# Substitutions in a minibinder against aminoglycoside N(6')-acetyltransferase type 1

The target is aminoglycoside N(6')-acetyltransferase type 1 from Eubacteriales.

Target sequence: MDLLKIRAFEDDDILLMKTWLNKEHVMKWYEDPDAWLSEIYGRFDKFSFINHFIALYDRNPIGFCQYYICADADEHWYGNIPITGSYSIDYLIGEENYLGKGFGKAIIALLVNKVFSLDKAQRIIVFPEPENIASCKSLLANGFIFDEKNKLYCKTK

Starting binder: SEEEKLADILRDLRRIERRAGDELTERERNILTPLIARISERLGDTEGLDEKRRYLEERGMGSAHPSLKFIPRMFRRFVKRFPDALE

The two are predicted to dock like this:
């Protein structure tokens, strides 16, 4: 995993992202390619609160990830978790050859390091489908704890 | 079209809300109410919108738009939670 990096999303990545979003293993959990692409198209304006990245292994793009401050998202899945200081993340592996090899866990680790470098960040919360076992395990392997009351995964700084 | 998809989702979420009634927990209602309100606003559909906005204001919920990927994610979860509501 020393060869794994994330870099800021660029316009030249849009075609690749569109290709990934339309793959069956991605659509299973992310569903609506147009919704995701619309947020990317608006990333310098309406959706500037979302920070988008490409994950690269040995300089080859393999996936996508993002983080955002929950207060700006107008999403209300947090239960009684304080919204102040809360960030959330999304991550996917686009290239099938990289599935099931620990890359999801490693991408989450890179995202956690980026978010927790922010002065305002106090926790990361994630609301995956319970059936997405791979995602849930990757969060647990990064030290997230499942909050039974709020039905979400939380890692405090 | 995107608008047709949202109209179908709105119709189904409204049906779920009606049929679930008191079976909705407060947590579930706090997720569902802003979804219906924001889709209604996006489509210009004002049916019941004033009541939903009052609900949100009473709870300090903002008027910002949700992330676009959130809508289909939560719709799927509500359909799974109340599978008979869409008969």
């Amino acid at each position: 995993m020393d060869l794994l990096k994330i870099r800021a999303f660029e316009d030249d990545d849009i075609l690749l992202m569109k290709t990934w979003l339309n793959k069956e293993h991605v659509m299973k959990w992310y569903e609506d390619p147009d919704a995701w692409l619309s947020e990317i198209y608006g990333r310098f304006d309406k959706f500037s609160f979302i920070n988008h990245f490409i994950a690269l292994y040995d300089r080859n793009p393999i996936g996508f990830c993002q983080y955002y401050i929950c207060a700006d998202a107008d999403e209300h899945w947090y239960g009684n978790i304080p919204i102040t200081g809360s960030y959330s993340i999304d991550y996917l592996i686009g290239e099938e050859n990289y599935l099931g090899k620990g890359f999801g866990k490693a991408i989450i680790a890179l995202l956690v390091n980026k978010v927790f470098s922010l002065d305002k960040a106090q926790r990361i919360i994630v609301f995956p489908e319970p059936e997405n076992i791979a995602s849930c395990k990757s969060l647990l392997a990064n030290g997230f704890i499942f909050d039974e009351k709020n039905k979400l995964y939380c890692k405090t700084k | 079209s995107e608008e047709e998809k949202l109209a179908d989702i709105l119709r189904d979420l409204r049906r779920i809300e009606r049929r679930a009634g008191d079976e909705l927990t407060e947590r579930e209602r706090n997720i569902l109410t802003p979804l219906i309100a924001r889709i209604s606003e996006r489509l210009g559909d004002t049916e019941g919108l004033d009541e939903k906005r009052r609900y949100l204001e009473e709870r300090g919920m903002g008027s910002a738009h949700p992330s676009l990927k959130f809508i289909p994610r939560m719709f799927r979860r509500f359909v799974k939670r109340f599978p008979d509501a869409l008969e």

Every structure here is computed, and every verdict on binding comes from those models rather than from measurement.

## L24M and P34S

What follows from L24M in a binder loop and P34S in helix 2?

Predicted affinity falls sharply. Leu24 has no steady target contact, while Pro34 rests against the target's His76. The variant cannot be placed reliably, so the cause is unclear, and the starting design remains the parent.

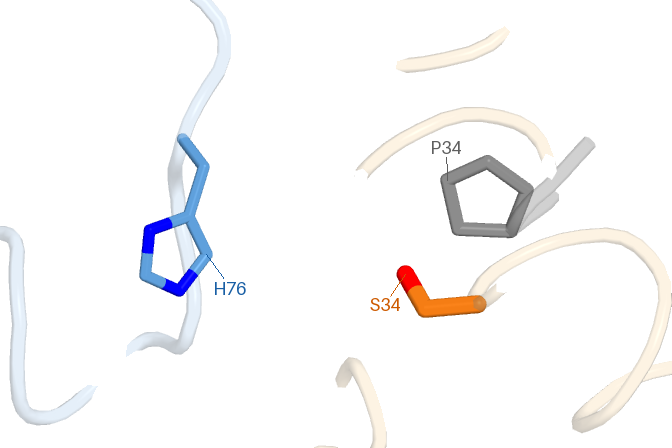
P34S beside target His76, with the old side chain gray, the new one orange and target residues blue. The close-ups each come from a single predicted structure, whose polar contacts are dashed; the text counts only contacts that most of the models share.

## I31V and A64V

How does the binder fare with I31V in helix 2 and A64V in a loop?

It is predicted to bind far worse. Ile31 packs against target Trp77, and Ala64 against target Asp74. Valine shortens the first and enlarges the second, possibly upsetting the fit, but no trustworthy pose emerges to show this.

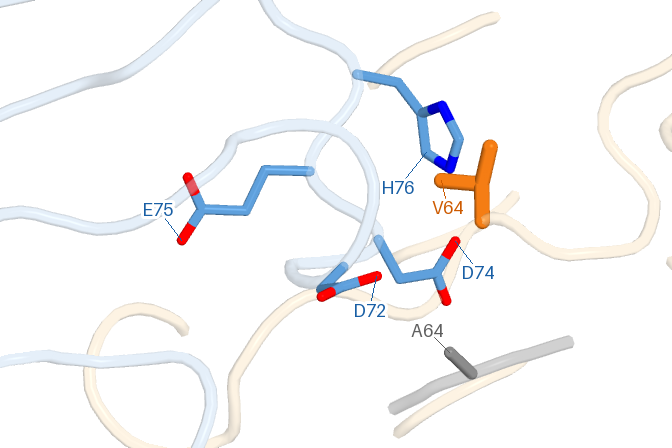
A64V overlaid on the parent's pose, near target Asp74, Glu75 and His76.

## R27N and M61I

What does R27N in helix 2 do alongside the loop substitution M61I?

Predicted affinity falls. Arg27 hydrogen-bonds to the backbone of target Trp77 and Asn150, which the shorter asparagine only grazes. Ile61 meets target His76 as methionine does, while binder Leu68 loses its packing against target Glu39. Either substitution could be responsible.

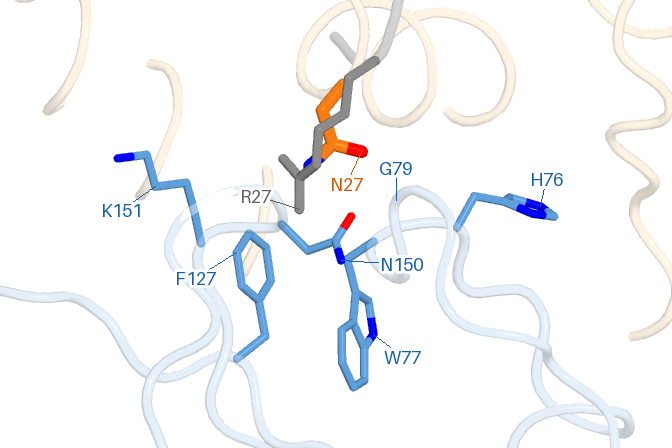
R27N near target Trp77, Gly79 and Asn150.

## L68M and R76D

What happens when helix 4 takes L68M and R76D?

A large drop in predicted affinity follows, with no dependable pose. In the parent, Leu68 lies against target Ala35, Glu39 and Phe47, and Arg76 forms salt bridges with target Glu31 and Glu129. Aspartate would plausibly be repelled by those glutamates.

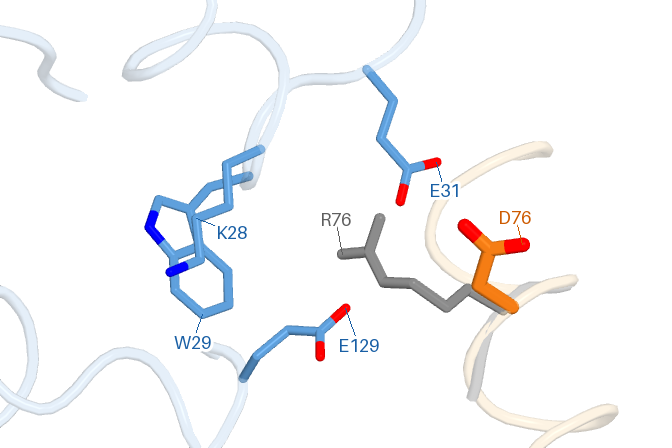
R76D overlaid on the parent's pose, near target Glu31 and Glu129.

## R73S and M74L

How do the helix 4 neighbors R73S and M74L affect binding?

The variant is predicted to bind worse. Arg73's salt bridge to target Asp90 gives way to a serine hydrogen bond with target Glu129. Leu74 keeps methionine's packing on target Phe127, so the missing charge is the likelier cause, although contacts also loosen around binder residues 64 to 68.

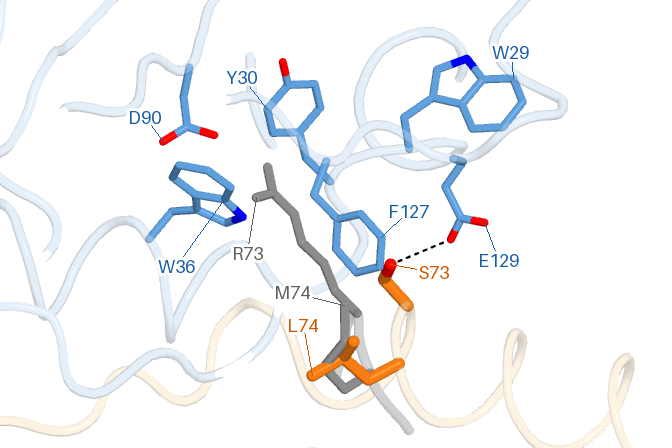
R73S and M74L near target Asp90, Phe127 and Glu129.

## P72Q and R76K

What comes of P72Q and R76K, both in helix 4?

Predicted affinity rises, and this variant becomes the parent. Pro72 hardly reaches the target, whereas glutamine's amide hydrogen-bonds to target Asp32. Lys76 preserves the salt bridges to target Glu31 and Glu129 and adds a hydrogen bond to the backbone of target Lys28. Both may help, even as binder Arg38 loses its bridge to target Asp74.

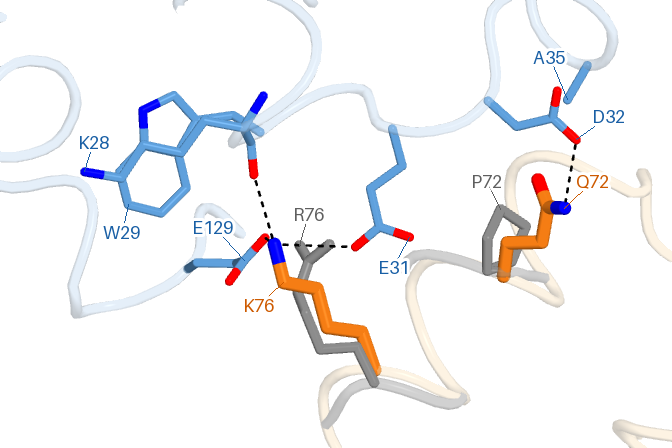
P72Q and R76K near target Lys28, Glu31, Asp32 and Glu129.

## R27N and K69R

What if R27N is paired with K69R in helix 4?

This pair is predicted to bind better and is carried forward. Arg69 keeps lysine's packing on target Trp36 and salt bridge to Glu39, and its broader charged group also reaches target Glu75. Asn27 again gives up arginine's backbone hydrogen bonds, so Arg69 probably drives the gain, though it is not tested alone.

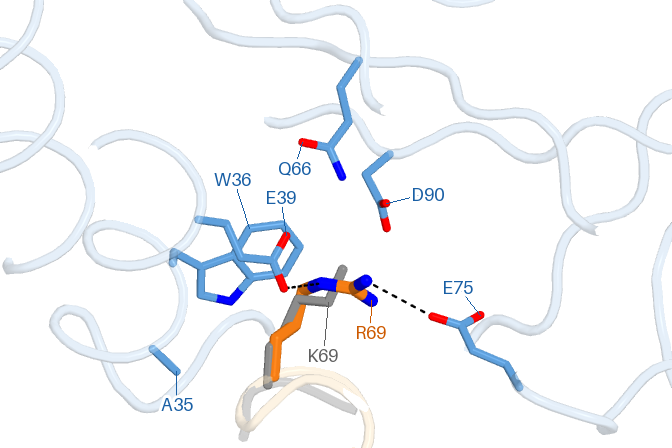
K69R near target Trp36, Glu39 and Glu75.

## R69N and R73E

How does helix 4 respond to R69N and R73E?

Predicted affinity falls steeply. Asn69 hydrogen-bonds to target Glu39 but cannot replace the salt bridges to Glu39 and Glu75. Arg73 packs on target Trp36 and pairs with Asp90, while Glu73 finds no steady partner. This acidic patch appears to need positive charge opposite it.

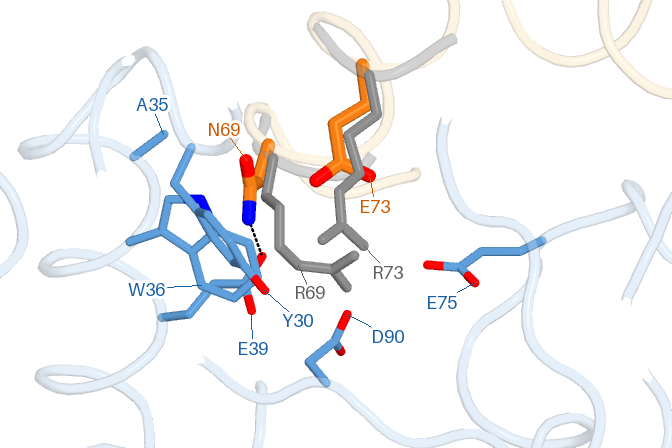
R69N and R73E near target Trp36, Glu39, Glu75 and Asp90.

## S67R and Q72D

What is the effect of S67R, just before helix 4, with Q72D within it?

The binder is predicted to bind worse. Arg67 replaces serine's hydrogen bond to target Glu39 with salt bridges to Glu39 and Glu75, but binder Arg69 loses Glu75, and binder Arg73 switches from target Asp90 to Glu129. Asp72 trades a hydrogen bond with target Asp32 for a like-charge encounter. Repulsion and competition between arginines may both contribute.

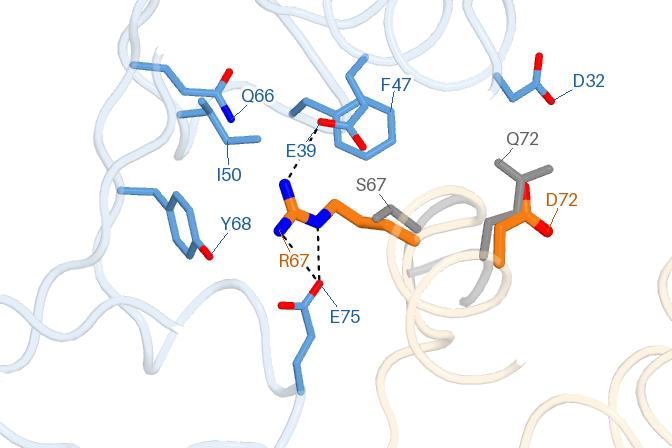
S67R and Q72D near target Asp32, Glu39, Phe47 and Glu75.

## H65F and F70Y

Where do H65F in the loop and F70Y in helix 4 leave the design?

Predicted affinity rises, giving a new parent. Tyr70 retains phenylalanine's packing on target Glu75 and Trp77 and adds a hydrogen bond to the backbone of target His76. Position 65 goes from no steady contact to merely brushing target Lys46, so tyrosine's hydroxyl seems the better explanation.

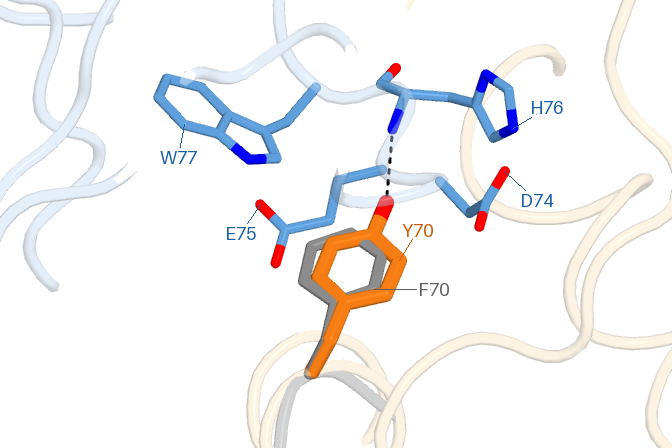
F70Y near target Glu75, His76 and Trp77.

## A64F and R77T

What results from A64F in the loop and R77T in helix 4?

This step lowers predicted affinity. Phe64 extends alanine's contact with target Asp74 to Glu75 and His76, but binder Ile31 and Pro34 lose their packing on target Trp77 and His76, respectively. Arg77 lies on target Phe127 and hydrogen-bonds to the backbone there and at Pro128, whereas threonine scarcely reaches Phe127. Both crowding and lost reach could matter.

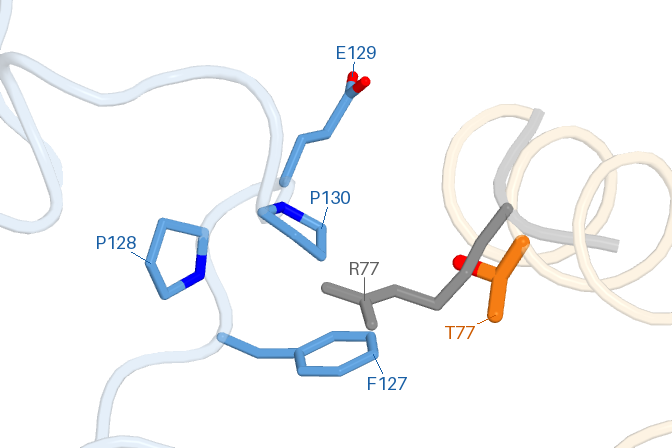
R77T near target Phe127 and Pro128.

## L68M and K80I

What does L68M do in combination with K80I, also in helix 4?

Predicted affinity holds about level, and the parent is kept. Met68 has only a light touch on target Ala35, where leucine packs, and Ile80 gives up lysine's salt bridges to target Glu129 and Glu131. These contacts seem dispensable here, which also points toward R76D as the trouble in the earlier L68M pairing.

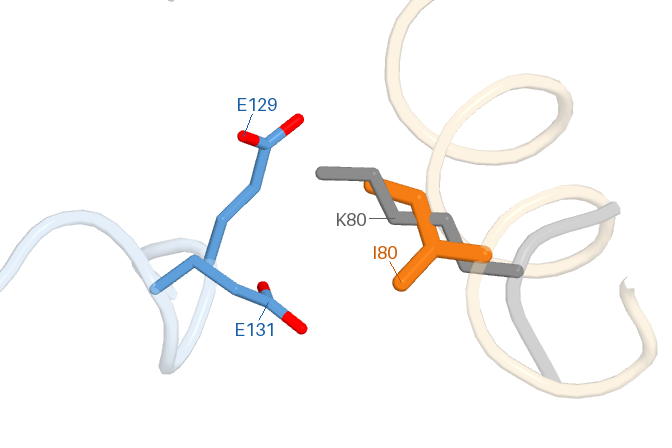
K80I near target Glu129 and Glu131.

## R69P and R73E

How does R69P fare together with R73E?

The pair is predicted to bind much worse. Pro69 packs against target Ala35 and Trp36 but has no charge for Glu39 or Glu75. Glu73 loses the bridge to target Asp90. Since R73E accompanies both R69N and R69P, each position's share of the loss remains unknown.

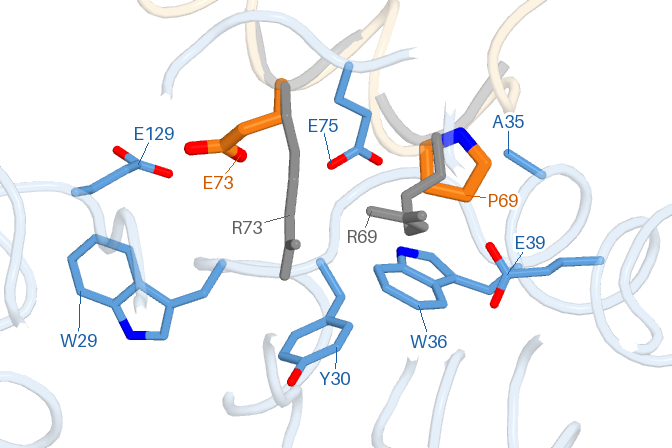
R69P and R73E near target Ala35, Trp36, Glu39 and Glu75.

## N27S and K76Y

What do N27S in helix 2 and K76Y in helix 4 bring?

They bring a large fall in predicted affinity. Ser27 loses the hydrogen bond that Asn27 makes to target Asn150 in this parent. Tyr76 still packs on target Glu31, but lysine's salt bridges and its bond to target Lys28 vanish. Together with R76D, this suggests that position 76 needs a positive charge.

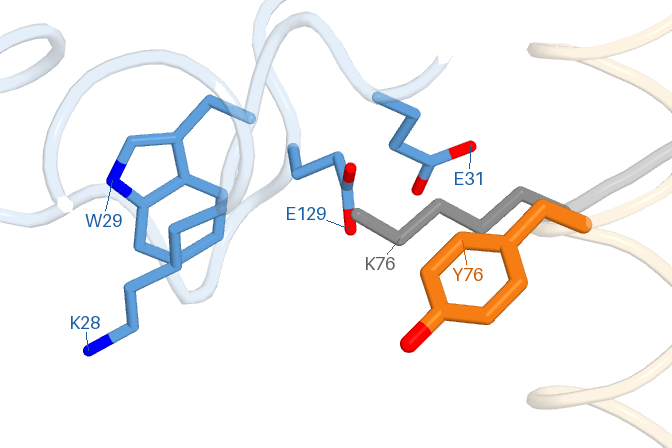
K76Y near target Lys28, Glu31 and Glu129.

## P34Y and Y70L

What happens with P34Y in helix 2 and Y70L in helix 4?

The variant is predicted to bind far worse. Tyr34 keeps proline's contact with target His76 and adds a hydrogen bond to target Asp74. Leu70 still packs on target Glu75 and Trp77 but cannot bond to the His76 backbone, and binder Arg69 shifts from target Glu75 to Asp90. The altered side chains may unsettle helix 4, though neither is isolated.

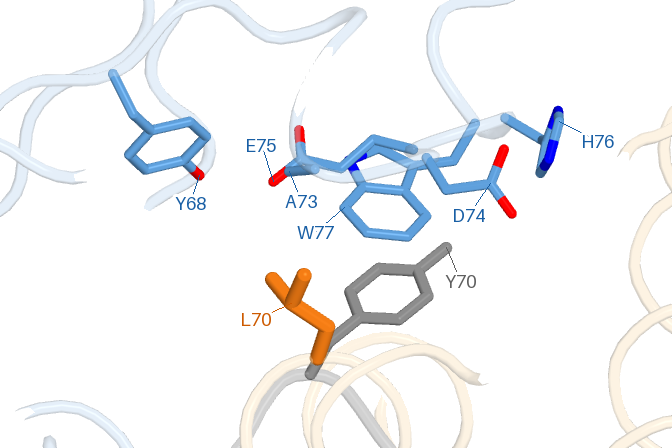
Y70L near target Glu75, His76 and Trp77.

## The resulting design

The best design carries R27N, H65F, K69R, F70Y, P72Q and R76K. It has a confidently modelled interface and is predicted to bind far better than the start.

Final binder: SEEEKLADILRDLRRIERRAGDELTENERNILTPLIARISERLGDTEGLDEKRRYLEERGMGSAFPSLRYIQRMFKRFVKRFPDALE

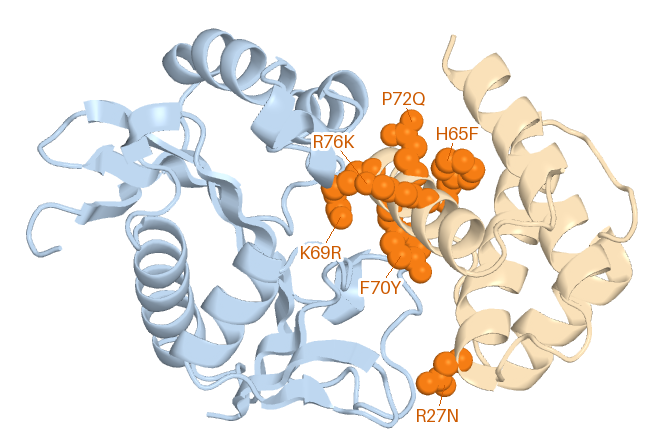
The final complex, with the target pale blue, the binder pale orange and side chains that differ from the start as orange spheres.

## What the target wants

The predictions favor a helix 4 that presents long, positive side chains to the target's acidic residues: Arg69 for Glu39 and Glu75, Arg73 for Asp90, and Lys76 for Glu31 and Glu129. They also favor hydrogen-bond donors that reach their partners: Tyr70 for the target's His76 backbone, Gln72 for its Asp32, and Arg77 for its Phe127 and Pro128 backbone. Binder Ile31, Pro34 and Ala64 supply compact packing against target residues 74 to 77, while positions 68 and 80 look more tolerant.

Because the substitutions come in pairs, these preferences are inferences. The models argue against acidic residues at binder positions 72, 73 and 76, against removing the charges at 69, 73 and 76, and against assuming that added bulk or an extra arginine will help.